Designing a minibinder against a Sel1 repeat protein

The target was a Sel1 repeat family protein from Mortierellaceae.

Target sequence: MEWYLKAASQGCAAAQINIGVLYEQGHGVPQDYAQAADWYFRAARHGLVDAQHNIGVFFELGQGLPQDYSKAMEWYQKAAEKGHLGSRERLVALKEQGHGVRKDTKKQGILRRFFN

Starting binder sequence: SSKERRKLRIAILLFIDDAIKANPKASIDELRKITKKYVKENGLDEKKAADIIEELLQEIEEDRAQ

Here is the predicted structure of the unmutated complex.
Amino acid sequence: MEWYLKAASQGCAAAQINIGVLYEQGHGVPQDYAQAADWYFRAARHGLVDAQHNIGVFFELGQGLPQDYSKAMEWYQKAAEKGHLGSRERLVALKEQGHGVRKDTKKQGILRRFFN
Amino acid sequence: SSKERRKLRIAILLFIDDAIKANPKASIDELRKITKKYVKENGLDEKKAADIIEELLQEIEEDRAQ
Repeated sequence: MEWYLKAASQGCAAAQINIGVLYEQGHGVPQDYAQAADWYFRAARHGLVDAQHNIGVFFELGQGLPQDYSKAMEWYQKAAEKGHLGSRERLVALKEQGHGVRKDTKKQGILRRFFN
Repeated sequence: SSKERRKLRIAILLFIDDAIKANPKASIDELRKITKKYVKENGLDEKKAADIIEELLQEIEEDRAQ
């Protein structure tokens, strides 16, 4: 943890995603999906493909982020465009389940569920 | 609530992420203005949000400086 925190404060995206994984799994720190998501967003701002995939997973499952299949697919698309095969597989599966068929007015409902 | 603060931080983070996607060249000051407006318009806790906004913007500014 200490070594990762030093590298992450210096903007190392690999360290940032590793910290996110520790919070996601509760290894050495209490499990905290919101903290994990926060670190994944930092790594994703540096273009890290694995962080973009992990954000997609968090939106799909509603872990630390409000569940939102459309946003999950947006993030999976970003990672898949950079060659992330797992993200491509999730995109196909979600489309086969009927998600992302249309972009409608569900934004308000997502925020309401998250704050309830 | 620390749980409510964490939820508020995520909501603001998601808004800022969307705002940056819409305008990647937005300055920190522009992000601050629109984020404060978002908080006010959605009836979120403006006092707690002010601290969260500055934390997130500082992180973004540090990331851009690299």

All structures and outcomes here came from computational prediction, and real binding may differ.

1. The first substitution was p.Arg6Lys, in binder helix 1, where the arginine only grazed target Asp32. Predicted affinity increased, and this became the working design. Lys6 formed a salt bridge with Asp32, so the shorter side chain probably placed its positive charge better.

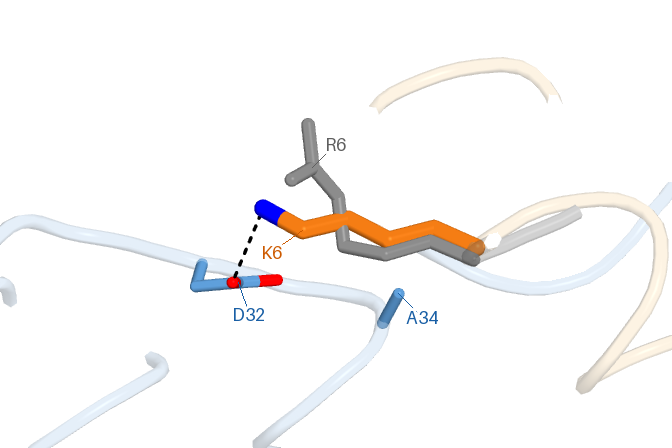
The binder's p.Arg6Lys substitution beside target Asp32 and Ala34, with the old side chain gray, the new one orange and target residues blue. Here and below, any dashes link polar atoms that lie close in one sampled model; the description keeps to bonds found in a majority of the models.

2. In p.Asp17Gln, a helix 1 aspartate lying against target Phe41 and Trp75 became a longer, neutral amide. Predicted binding was weaker, so Asp17 stayed. The variant could not be placed reliably on the target, and the old contacts offered no clear explanation.

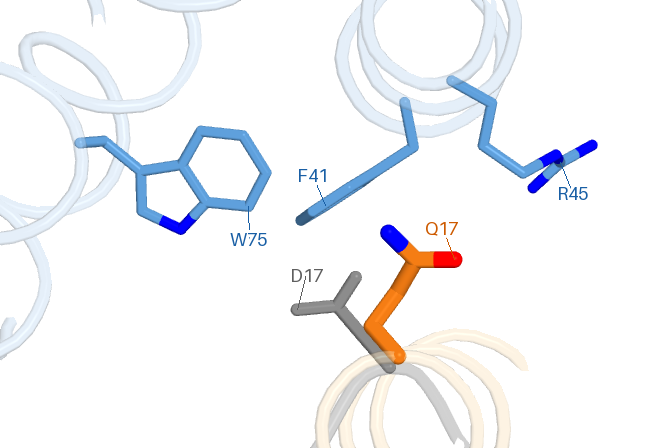
Binder p.Asp17Gln with target Phe41, Arg45 and Trp75.

3. The pair p.Lys6Arg/p.Asp18Asn changed the binder's partner for target Asp32 and a helix 1 aspartate that bridged target Lys71 and Lys107. Predicted affinity decreased sharply, and neither substitution was kept. No dependable complex emerged. Neutralizing Asp18 plausibly added to the cost of restoring Arg6.

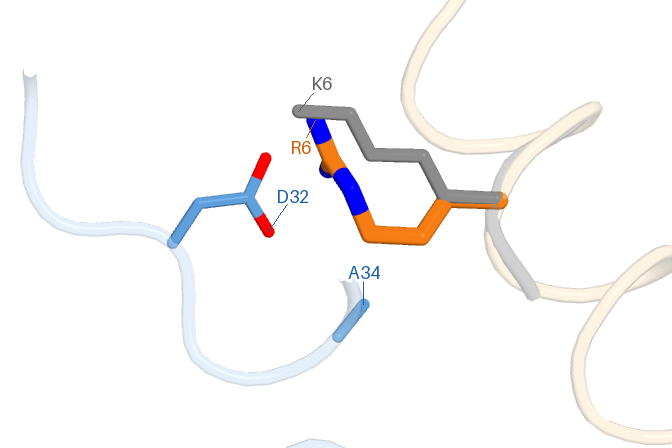
Binder p.Lys6Arg, overlaid on the earlier pose, with target Asp32 and Ala34.

4. With p.Arg9Glu/p.Glu62Tyr, the binder changed Arg9 in helix 1, salt-bridged to target Asp38, and Glu62 in helix 3, salt-bridged to target Arg42. The pair was predicted to be very harmful and was dropped. Its binding geometry was uncertain. Glu9 might have repelled Asp38, but its effect was not isolated.

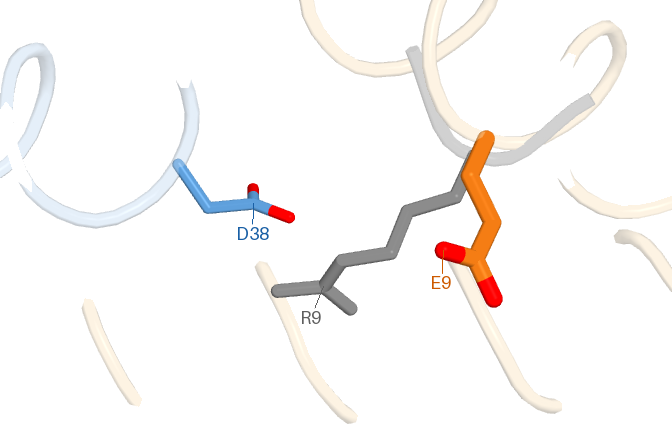
Binder p.Arg9Glu, overlaid on the earlier pose, with target Asp38.

5. Next came p.Lys6Arg/p.Ile10Leu. Binder Lys6 paired with target Asp32, while Ile10, a turn along the helix, nestled against target Ala34, Leu65 and Phe114. Predicted binding was much weaker, and the working design stood. No clear arrangement was found; leucine's different branching may have compounded the return to arginine.

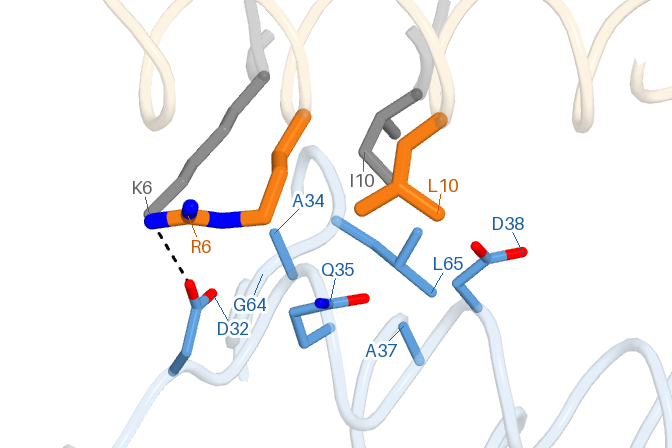
Binder p.Lys6Arg/p.Ile10Leu with target residues including Asp32, Ala34 and Leu65.

6. The substitution p.Asp63Glu lengthened a helix 3 side chain that bridged target Arg42 and Arg45 and hydrogen-bonded to target His46. Predicted affinity decreased, so aspartate remained. The new contacts were uncertain, but because the charge was unchanged, side-chain length probably mattered here.

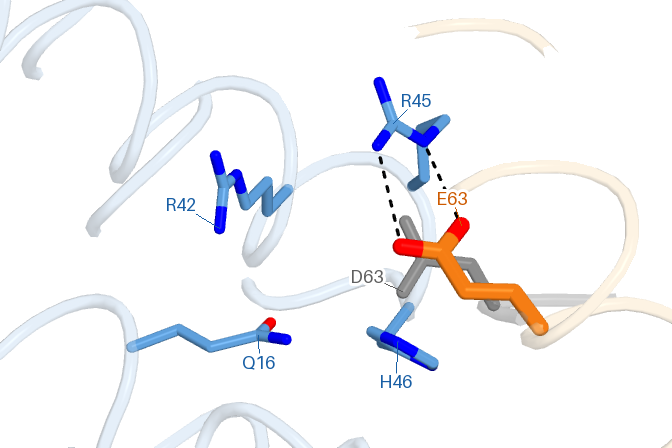
Binder p.Asp63Glu with target Gln16, Arg42, Arg45 and His46.

7. In p.Glu62Asp/p.Asp63Val, both binder residues had paired with target Arg42, and Asp63 also reached target Arg45 and His46. A large decrease in predicted affinity ruled the design out. It had no trustworthy placement. Valine could supply none of Asp63's polar bonds, although shortening residue 62 may also have contributed.

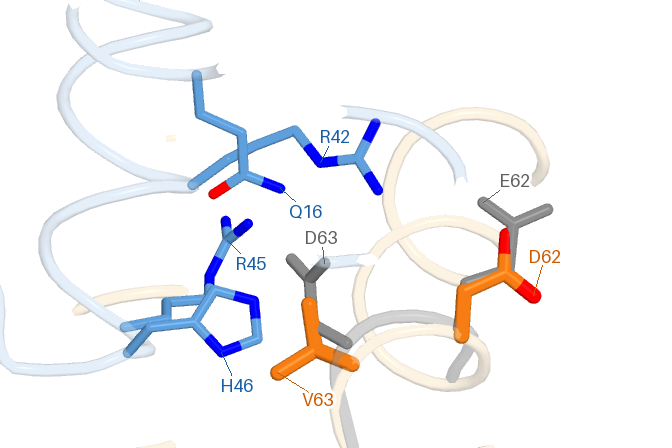
Binder p.Glu62Asp/p.Asp63Val, overlaid on the earlier pose, with target Gln16, Arg42, Arg45 and His46.

8. The design p.Leu8Phe/p.Ile60Glu altered binder Leu8 in helix 1, which brushed target Phe115, and Ile60 in helix 3, which brushed target Arg45. Predicted binding was far weaker, and both were discarded. The complex was poorly defined. Such light contacts did not explain the loss; disturbed packing within the binder was one possibility.

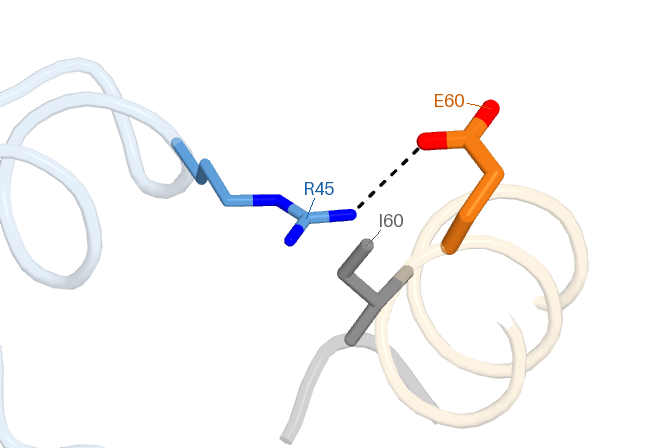
Binder p.Ile60Glu with target Arg45.

9. For p.Arg9Lys/p.Glu59Gln, binder Arg9 had paired with target Asp38, while Glu59 in helix 3 lay against target Arg42, near the like charge of Asp38. These substitutions were predicted to be strongly harmful and were not retained. The binder's position became uncertain. Either arginine's reach or the negative charge near Arg42 may have been needed.

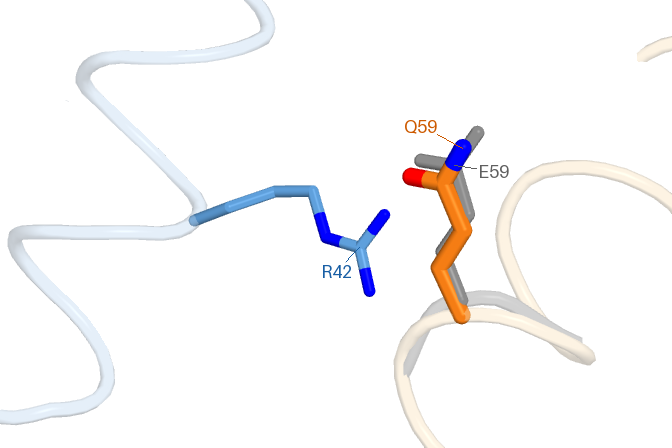
Binder p.Glu59Gln, overlaid on the earlier pose, with target Arg42.

10. The pair p.Asn23Phe/p.Glu59Asp changed a binder loop residue with no lasting target contact and shortened the glutamate resting on target Arg42. Predicted affinity increased greatly, and both entered the working design. Phe23 packed against target Leu111 and Phe115, and Asp59 formed a salt bridge with Arg42. Binder Phe15 also gained contact with target Lys107 and Leu111, and binder Ala26 with Phe115. Burial of nonpolar surface and better charge pairing could both have helped.

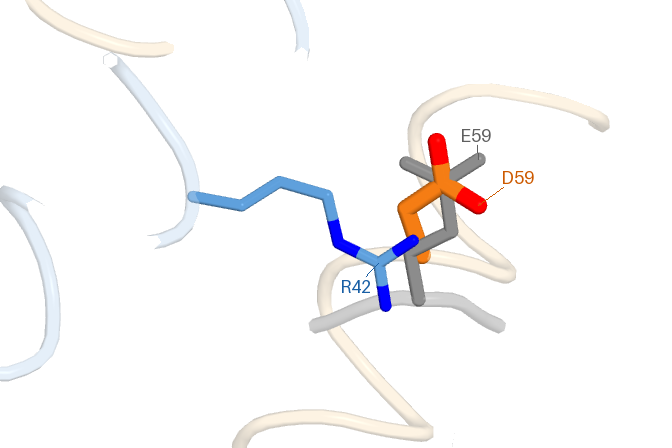
Binder p.Glu59Asp with target Arg42.

11. In p.Leu13Tyr, a helix 1 leucine seated against target Asp38 and Phe41 became aromatic. Predicted binding was much weaker, so leucine stayed. No convincing complex was obtained, perhaps because the ring was too bulky for this site.

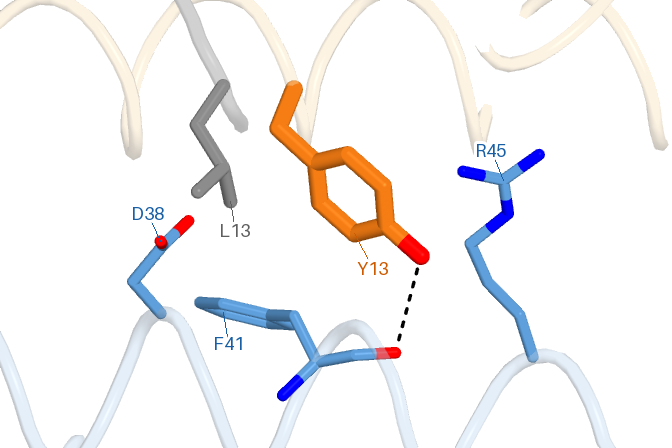
Binder p.Leu13Tyr with target Asp38, Phe41 and Arg45.

12. The next design was p.Lys21Asp/p.Asn42Thr. Binder Lys21 in helix 1 bridged target Glu74 but sat near the like charge of target Lys78; Asn42 in helix 2 hydrogen-bonded to target Lys106. Predicted binding was stronger, and both were carried forward. Asp21 paired with Lys78, while Thr42 made no consistent contact. Turning repulsion into attraction was a plausible cause, though it was not tested alone.

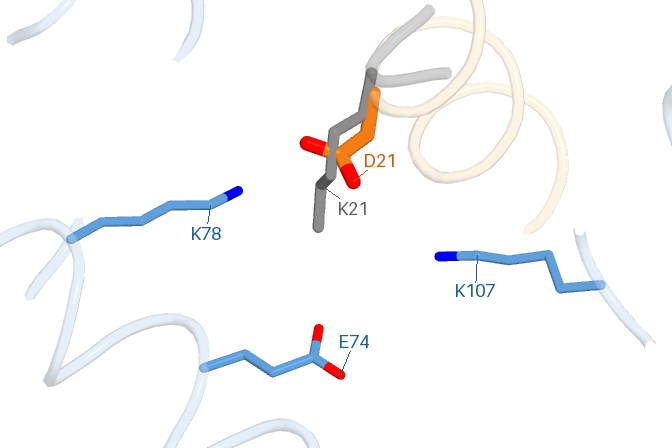
Binder p.Lys21Asp with target Glu74, Lys78 and Lys107.

13. In p.Phe15Leu/p.Asp63Leu, binder Phe15 had rested on target Leu111, and Asp63 had engaged target Gln16, Arg42 and His46. Predicted affinity decreased steeply, leaving the working design unchanged. The new interface could not be defined. Leucine at 63 could not make aspartate's polar bonds, and the smaller residue 15 may have weakened packing.

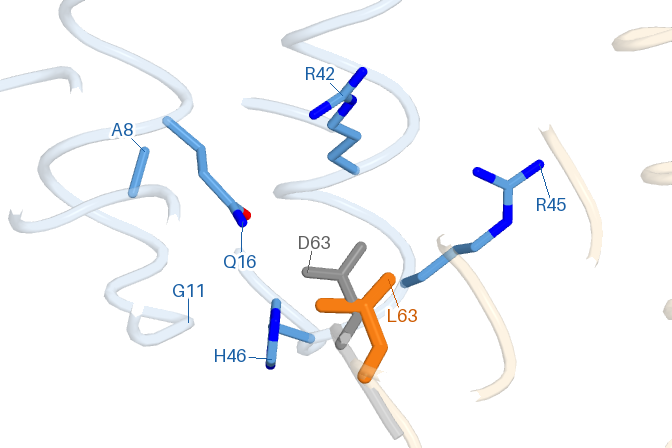
Binder p.Asp63Leu with target residues including Gln16, Arg42, Arg45 and His46.

14. The design p.Asp17Gln/p.Glu62Thr replaced the binder aspartate against target Phe41 and Trp75 and the glutamate paired with target Arg42. The combination was predicted to be helpful and became the working design. Gln17 kept the aromatic contacts and hydrogen-bonded to target Arg45; Thr62 packed against target Gln10. Since p.Asp17Gln alone had been predicted to be harmful earlier, the gain probably depended on Thr62 or on the substitutions adopted in between.

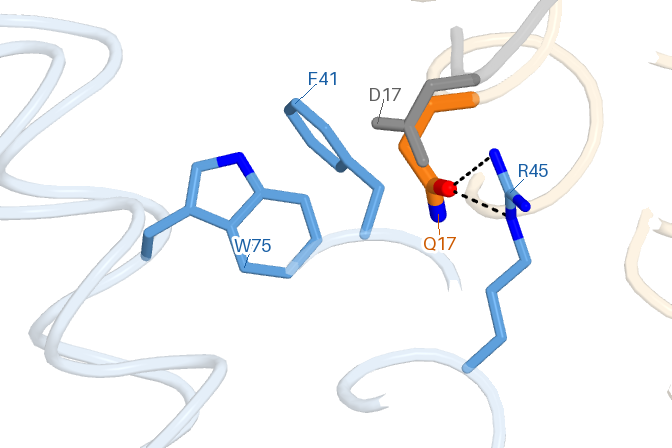
Binder p.Asp17Gln with target Phe41, Arg45 and Trp75.

15. With p.Leu13Asn, the binder leucine against target Asp38 and Phe41 became polar. Predicted binding was far weaker, and the substitution was rejected. Asn13 touched Phe41 and hydrogen-bonded to target Arg45 but no longer packed against Asp38, and binder Gln17 lost contact with Phe41. The hydrogen bond and some contacts gained elsewhere apparently could not replace leucine's nonpolar fit.

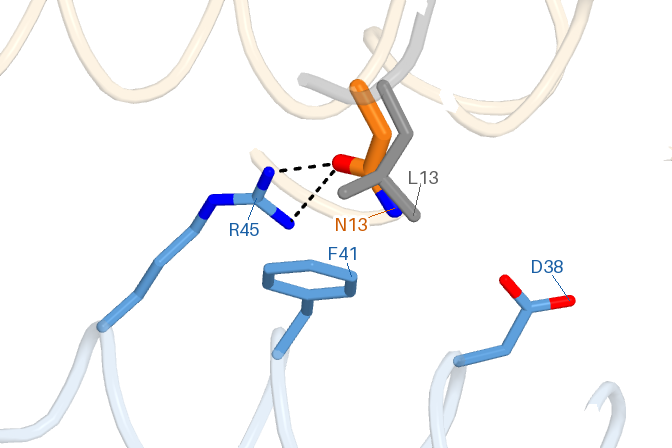
Binder p.Leu13Asn with target Asp38, Phe41 and Arg45.

16. The pair p.Leu13Ile/p.Tyr38Trp changed that same leucine, along with a helix 2 tyrosine lying on target Lys107 and Ile110. Predicted affinity decreased, and neither was adopted. Ile13 preserved the contacts with target Asp38 and Phe41, whereas Trp38 only skimmed Ile110. Poorer packing by the larger ring was a likely factor, though isoleucine's shape may also have mattered.

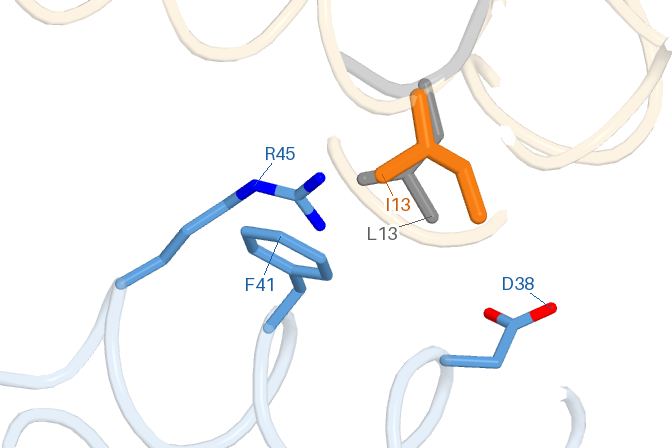
Binder p.Leu13Ile with target Asp38, Phe41 and Arg45.

17. The substitution p.Leu13Arg put a positive charge where binder Leu13 met target Asp38 and Phe41. It was predicted to be very harmful, so leucine remained. Arg13 kept both contacts and formed a salt bridge with Asp38, but it approached the positive target Arg45, and binder Ile10 lost contact with target Leu65. Repulsion and extra bulk probably outweighed the new bridge.

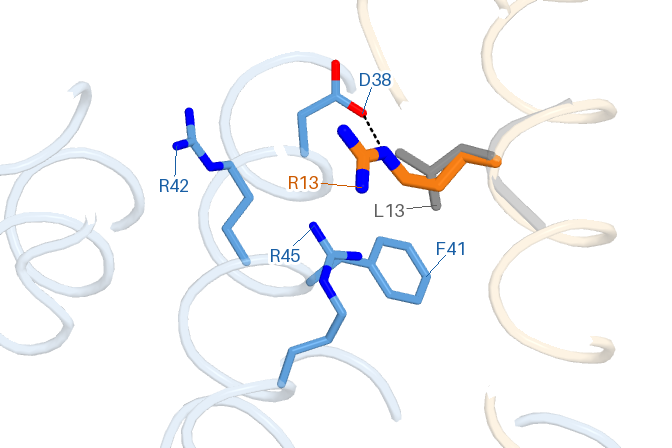
Binder p.Leu13Arg with target Asp38, Phe41, Arg42 and Arg45.

18. In p.Arg9Ala/p.Asp18Thr, the binder exchanged the arginine paired with target Asp38 and the aspartate paired with target Lys71 and Lys107. Predicted affinity decreased greatly, and the design was set aside. No reliable binding mode appeared, plausibly because neither neutral replacement could form those salt bridges.

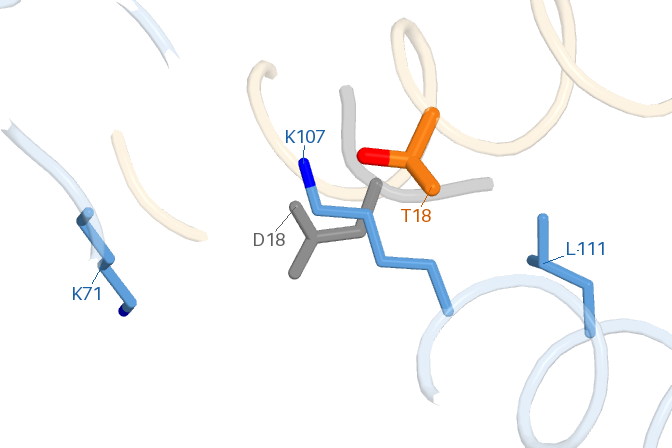
Binder p.Asp18Thr with target Lys71, Lys107 and Leu111.

19. The design p.Ala22Val/p.Glu41Gly altered binder Ala22 in helix 1, in faint contact with target Leu111, and Glu41 in helix 2, which lay on target Ile110 and bridged target Arg113. Predicted binding was essentially unchanged, and the working design was retained. Val22 packed against Leu111, while Gly41 made no lasting contact and binder Phe15 lost touch with target Lys107. Gains and losses may have cancelled.

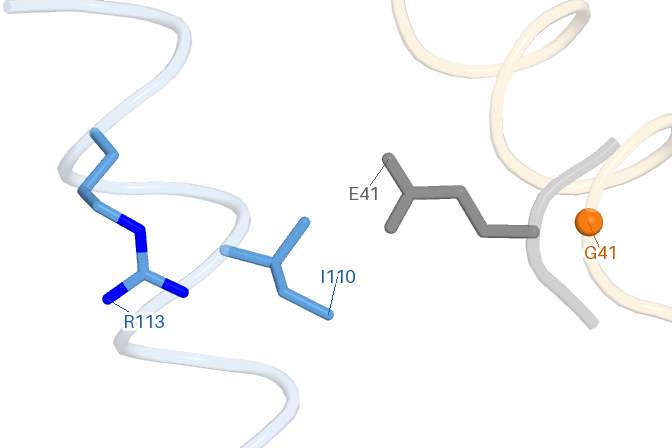
Binder p.Glu41Gly with target Ile110 and Arg113.

The best design overall was design 14, carrying p.Arg6Lys/p.Asp17Gln/p.Lys21Asp/p.Asn23Phe/p.Asn42Thr/p.Glu59Asp/p.Glu62Thr. Its predicted binding was much stronger than that of the starting binder, and its interface was modelled with confidence.

Final binder sequence: SSKERKKLRIAILLFIQDAIDAFPKASIDELRKITKKYVKETGLDEKKAADIIEELLQDIETDRAQ

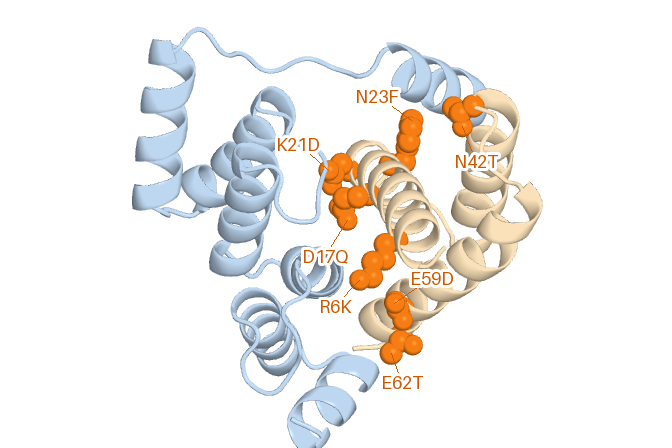
The whole final complex, with the target pale blue, the binder pale orange and side chains that differ from the start as orange spheres.

The predictions favored nonpolar packing flanked by well-placed charges. Binder Leu13 and Leu14 covered target Phe41, and Ile10 met target Leu65. At position 13, leucine was preferred to bulky, polar or charged replacements. Binder Phe15, Phe23, Ile34 and Tyr38 supplied large nonpolar surfaces for the target helix bearing Ile110, Leu111, Phe114 and Phe115.

Around this packing, the favored binder had positive Lys6 and Arg9 facing target Asp32 and Asp38. It had short acidic side chains facing the target's basic residues: Asp18 at Lys71 and Lys107, Asp21 at Lys78, and Asp59 and Asp63 at Arg42. Neutral, polar Gln17 and Thr62 were favored together in the later background. The predictions argued against lengthening Asp63 and, with less certainty because those substitutions came in pairs, against making it nonpolar, replacing Arg9 or neutralizing Asp18. A new salt bridge or hydrogen bond was not enough to raise predicted affinity when it displaced a well-fitting leucine.